Nanobody design against UPF0235 protein GH141_03730

The target, bacterial UPF0235 protein GH141_03730: MRLIQVRVVTRASRRRVEELGRDCFKVRVHSAPERGLANAEVKELLARYFGIPRSSVSLIKGERSRNKAFALDIPQDSRKITAHKKED

The starting nanobody, numbered sequentially along its chain: EVQLVESGGGLVQPGGSLRLSCTTSTSTLRFALMGWYRQAPGKQRELVASITEGGDANYADSMKGRFTISRDNARNTVFLEMNNLTTEDTAVYYCNAFEWLGGGEGREYWGQGTQVTVSS

Every structure and binding effect here comes from computer prediction rather than measurement.

Round 1. The binder is altered by G103S and G104N. Its predicted grip on the target is thereby greatly loosened. Both CDR3 glycines graze target Leu3, and the variant has no reliable binding pose. Glycine permits tight turns and takes little room, so these side chains may disturb the loop. The starting design remains the running best.

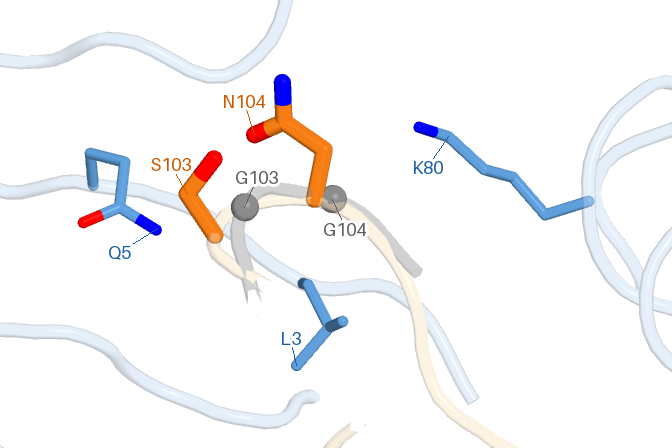
G103S and G104N overlaid on the earlier pose near target Leu3, Gln5 and Lys80, with old side chains gray, new ones orange and target residues blue. Only one of the repeated predictions is pictured each time, with dashes for its possible hydrogen bonds; a bond that most other predictions lack is treated as absent in the text.

Round 2. Here is the call for A32Y with R107W: predicted binding is sharply down. Binder Ala32, in CDR1, rests against target Ile60, while Arg107, in CDR3, has no lasting contact. With two large rings added, the binder finds no convincing placement. Tyrosine may crowd Ile60, though the tryptophan could also be responsible. Both edits are dropped.

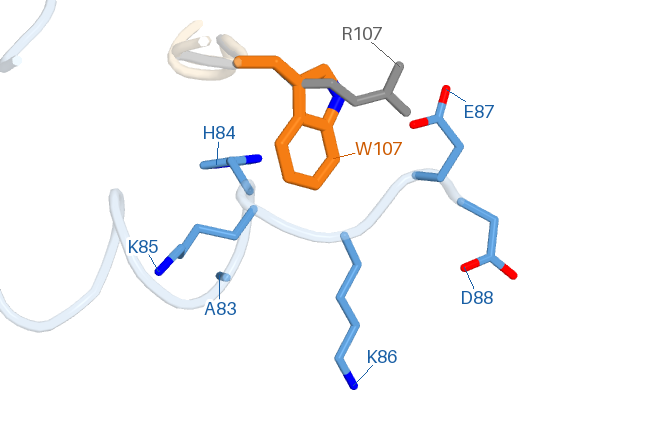
R107W overlaid on the earlier pose, beside target residues Ala83 to Asp88.

Round 3. My guess, from the prediction, is that A32G with E105L weakens binding greatly. Glycine removes the methyl group that binder Ala32 sets against target Ile60, and leucine replaces a CDR3 charge that only brushes target Leu3. No dependable pose emerges. Lost packing is a plausible cause, but the two effects cannot be separated. Neither edit is kept.

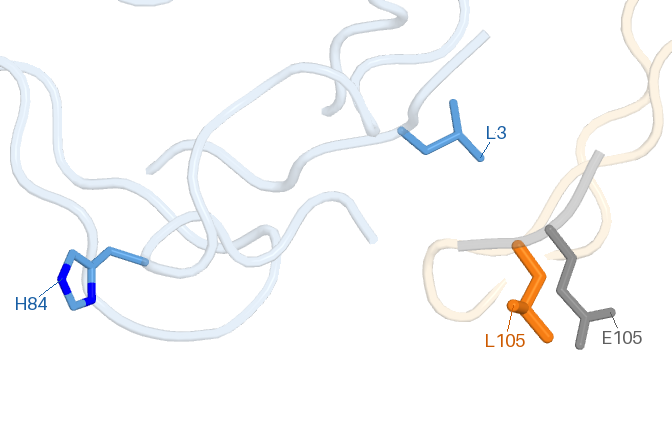
E105L with target Leu3 and His84.

Round 4. With E105Q and G106N in place, the binder is predicted to fall far below the running best. Both original CDR3 residues only skim target Leu3, yet the variant has no trustworthy pose. Such faint contacts do not explain the result, although losing a glycine could change the loop's shape. The starting design stays.

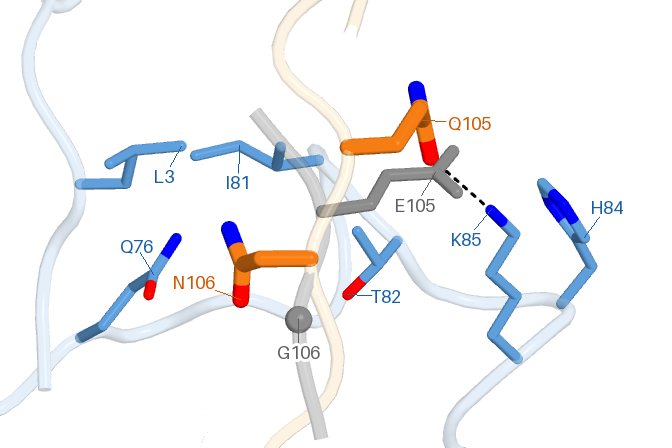
E105Q and G106N with target residues including Leu3, Gln76, Ile81 and Thr82.

Round 5. The binder is altered by E99R and W100Y. Its predicted grip is thereby tightened. In CDR3, Tyr100 covers the same target strand residues as the tryptophan: Leu3, Ile60, Lys61 and Ala69. Binder Phe98 now also reaches Ile60, perhaps because the smaller ring lets the loop settle. Position 99 has no stable contact with either charge, but could act indirectly. Both edits enter the running best.

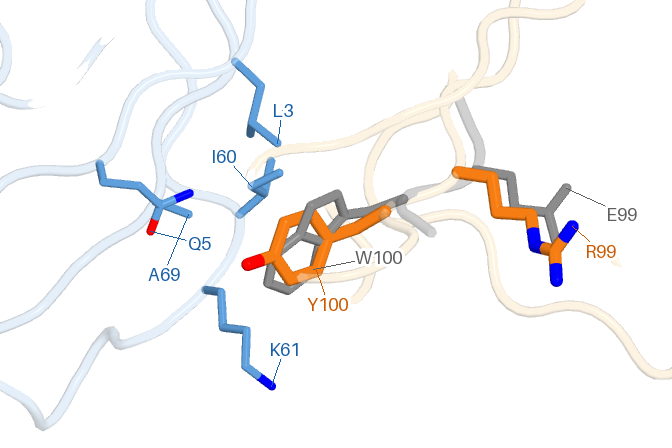
W100Y and E99R with target Leu3, Gln5, Ile60, Lys61 and Ala69.

Round 6. Here is the call for Y100R with E105G: computed binding is far down. The binder gives up the ring lying across target Leu3, Ile60, Lys61 and Ala69, and its placement becomes uncertain. Arginine probably suits this largely nonpolar patch poorly and brings a positive charge toward Lys61. The glycine may also loosen CDR3. The pair is discarded.

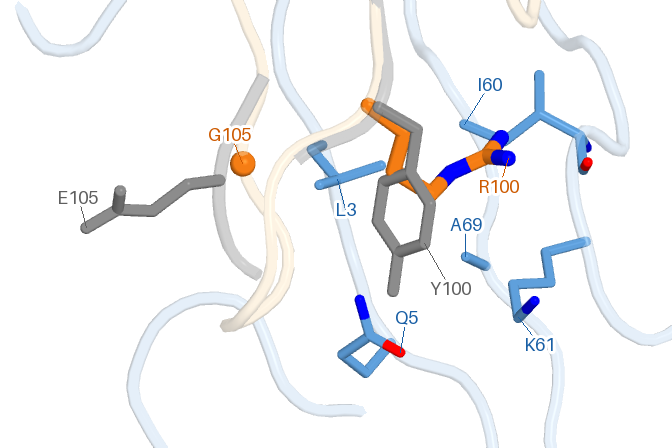
Y100R and E105G overlaid on the earlier pose, with target Leu3, Gln5, Ile60, Lys61 and Ala69.

Round 7. The model's guess is that L33V with S50F weakens binding severely. Binder Leu33, in CDR1, lies against target Met1 and Ser58, while Ser50, in CDR2, just meets target Ser55 and Ser58. The variant has no credible pose. Valine may be too short, or phenylalanine too large for the space. Neither is carried forward.

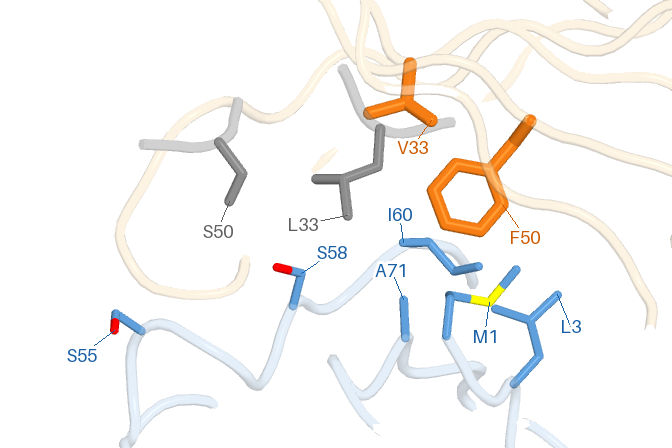
L33V and S50F with target residues including Met1, Ser55, Ser58 and Ile60.

Round 8. With T52R and G104Y in place, the binder is expected to underperform the running best by a wide margin. Both sites previously touch the target only lightly. Now Arg52, in CDR2, hydrogen-bonds to the backbone of target Leu59 and forms a salt bridge with Glu63, while binder Tyr104 leans on target Gln5. The pose shifts, however, so these attractive contacts may come at the expense of the overall fit. Both edits are rejected.

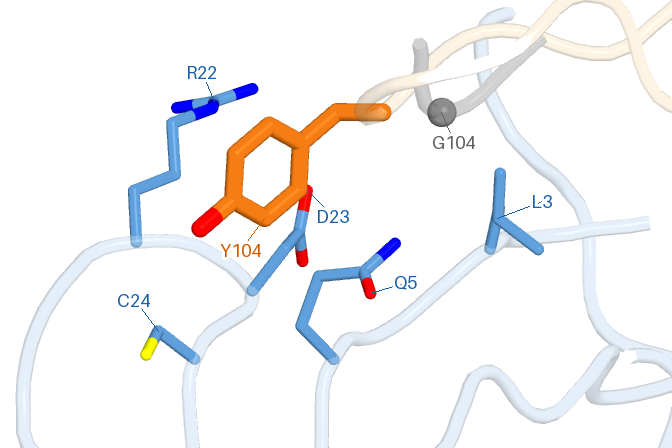
G104Y with target Leu3, Gln5, Arg22, Asp23 and Cys24.

Round 9. The binder is altered by F98N and G104S. Its modelled grip is thereby much loosened. Phe98, in CDR3, sits against target Met1, Leu3 and Ile60, and Gly104 grazes target Leu3 and Gln5. Afterward, no pose is well defined. A polar amide is probably a poor partner for three hydrophobic side chains, though the serine may contribute. The running best is unchanged.

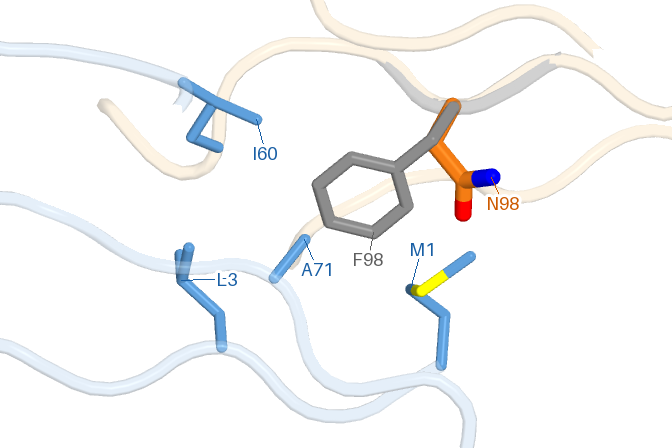
F98N overlaid on the earlier pose, with target Met1, Leu3, Ile60 and Ala71.

Round 10. Here is the call for Y59F with E105D: predicted binding is steeply down. Binder Tyr59, in CDR2, hardly meets target Ser55, and Glu105 hardly meets target Leu3. Removing a hydroxyl and shortening an acid are modest changes, yet no reliable pose remains. The contacts offer no explanation. Neither edit is retained.

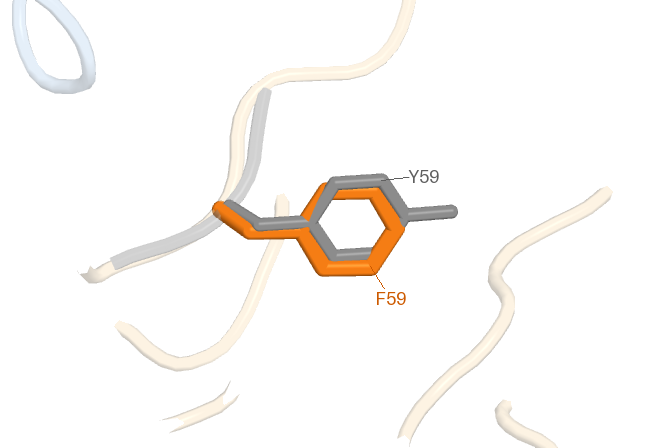
Y59F overlaid on the earlier pose, with no target residue close enough to be drawn.

Round 11. My computed guess is that Y100W with G104E weakens binding markedly. Tryptophan keeps the tyrosine's packing partners, but binder Phe98 loses target Ile60, and binder Glu104 lies near target Asp23. Repulsion between these acids may outweigh two apparent gains: binder Gly103 forms a backbone hydrogen bond to target Gln5, and binder Asp56 no longer sits close to target Glu63. The round 5 design stays.

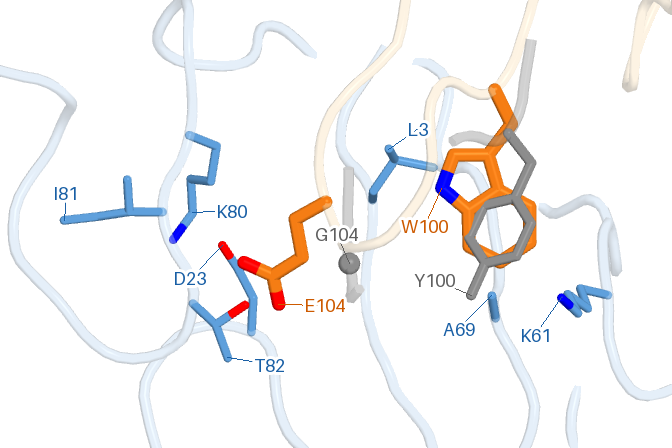
Y100W and G104E with target residues including Leu3, Asp23, Lys61 and Ala69.

Round 12. With A32N and F98Y in place, the binder is predicted to trail the running best by far. It adopts a different pose, in which position 32 trades target Ile60 for Leu3, and position 98 keeps Leu3 and Ile60 but loses Met1. Both edits add size and polarity against a hydrophobic surface, which may force the rearrangement. Both are set aside.

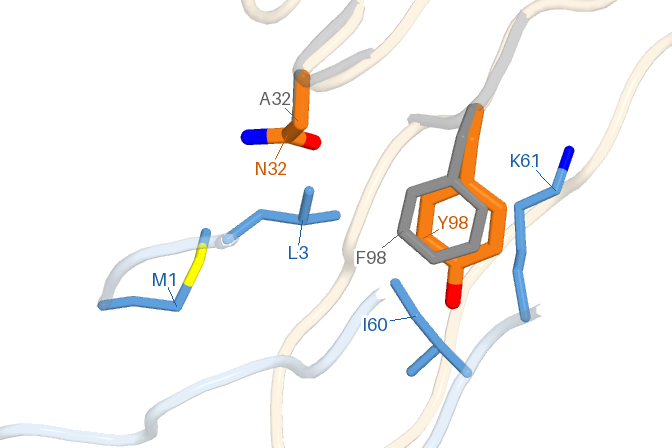
F98Y and A32N, with the old binder overlaid on the new pose beside target Met1, Leu3, Ile60 and Lys61.

Round 13. The binder is altered by L33I and E108V. Its expected grip is thereby loosened a great deal. Binder Leu33 contacts target Met1 and Ser58, while Glu108, in CDR3, packs against Met1 and hydrogen-bonds to its backbone. The variant cannot be placed with confidence. Isoleucine, like the valine of round 7, branches next to the backbone, which may not suit position 33. Valine at 108 could also be too short. Neither edit stays.

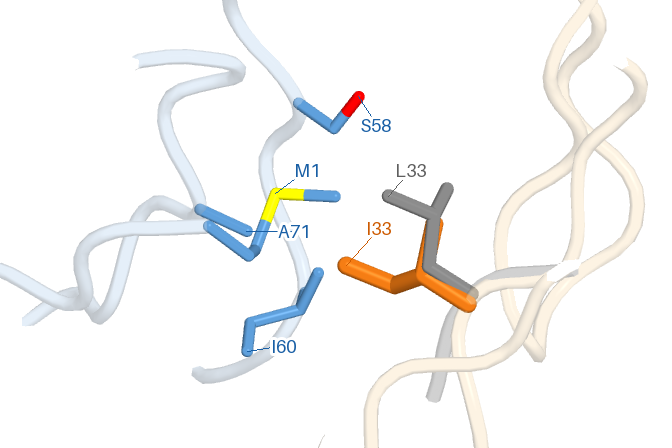
L33I overlaid on the earlier pose, with target Met1, Ser58, Ile60 and Ala71.

Round 14. Here is the call for F98L with G104A: predicted binding is up. Binder Leu98 only brushes target Met1, Leu3, Ile60 and Ala71, where phenylalanine pressed against the first three. Meanwhile, binder Ala104 turns a glancing contact into packing against target Leu3 and Asp23, and binder Tyr100 gains a hydrogen bond to target Gln5. Two smallish nonpolar side chains may let CDR3 seat better, though neither can be credited alone. Both join the running best.

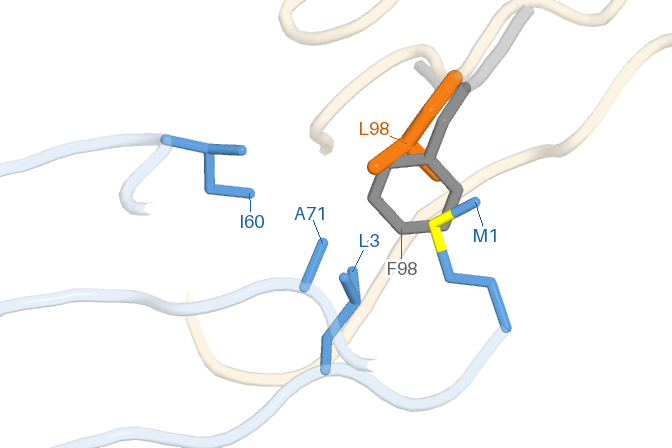
F98L with target Met1, Leu3, Ile60 and Ala71.

Round 15. The model's guess is that E105S with E108L strengthens binding. Binder Ser105 skims target Leu3, as the glutamate did. Binder Leu108 gives up the hydrogen bond to target Met1 but still packs against it. Binder Leu98 now settles onto Leu3, while Leu33 loses Met1. Leucine may suit methionine's greasy side chain, with more reach than the valine of round 13. Shedding two negative charges could also help. Both edits are carried forward.

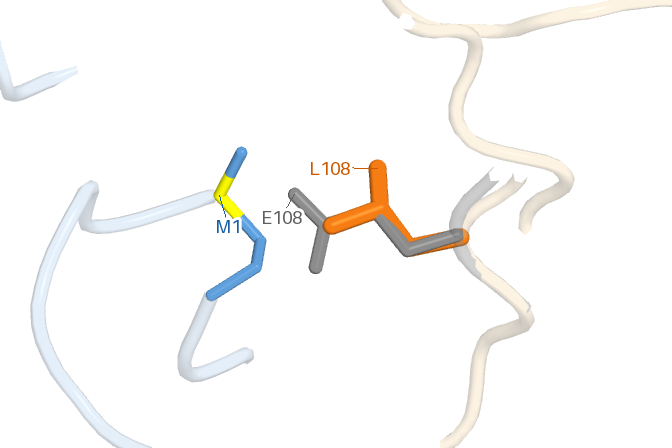
E108L with target Met1.

Round 16. With L98K and Y100N in place, the binder is predicted to underperform the running best heavily. Both old side chains contact target Leu3, and Tyr100 also covers Ile60, Lys61 and Ala69. With a charge and a short amide in their place, no convincing pose is found, probably because this hydrophobic patch loses its partners. Both edits are dropped.

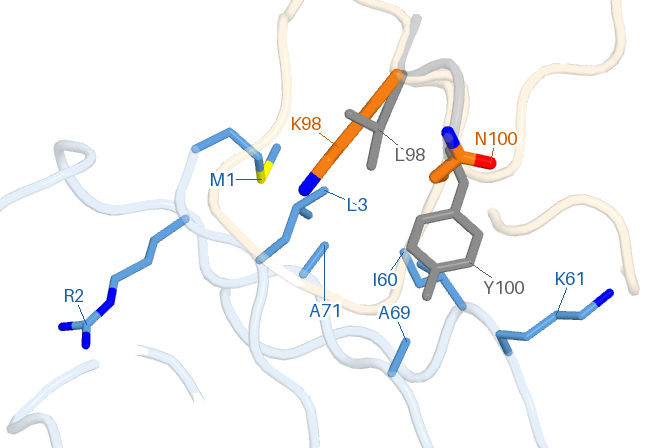
Y100N and L98K overlaid on the earlier pose, with target residues including Met1, Leu3, Ile60, Lys61 and Ala69.

The overall best is the round 15 design, which carries F98L, E99R, W100Y, G104A, E105S and E108L. It has a confidently modelled interface and is predicted to bind far better than the start.

Its sequence: EVQLVESGGGLVQPGGSLRLSCTTSTSTLRFALMGWYRQAPGKQRELVASITEGGDANYADSMKGRFTISRDNARNTVFLEMNNLTTEDTAVYYCNALRYLGGASGRLYWGQGTQVTVSS

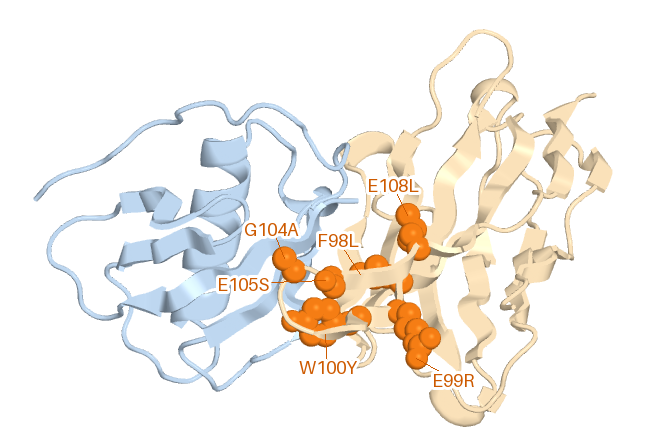
The whole final complex, with the target pale blue, the binder pale orange and side chains that differ from the start as orange spheres.

The predictions favor a binder that covers the target's strand surface around Leu3 and Ile60 with well-sized, mostly nonpolar side chains. That means an aromatic ring at binder position 100, with tyrosine in the best design, leucine at 98 against Leu3, and alanine at 32 against Ile60. Nearby, they favor a small alanine at 104 beside target Asp23, and leucines at 33 and 108 against target Ser58 and Met1, respectively.

Three unedited binder residues complete the modelled interface. Tyr37 hydrogen-bonds to target Asp73, Asn58 hydrogen-bonds to target Lys43 and Ser58, and Leu47 rests against target Ser55.

The predictions disfavor variants with polar or charged groups at binder position 98, arginine or asparagine at 100, an acid or a bulky group at 104, valine or isoleucine at 33, or any tested replacement of Ala32. Since every edit came paired with another, these preferences are inferences. Across the rounds, a well-seated CDR3 appears to matter more than any added hydrogen bond or salt bridge.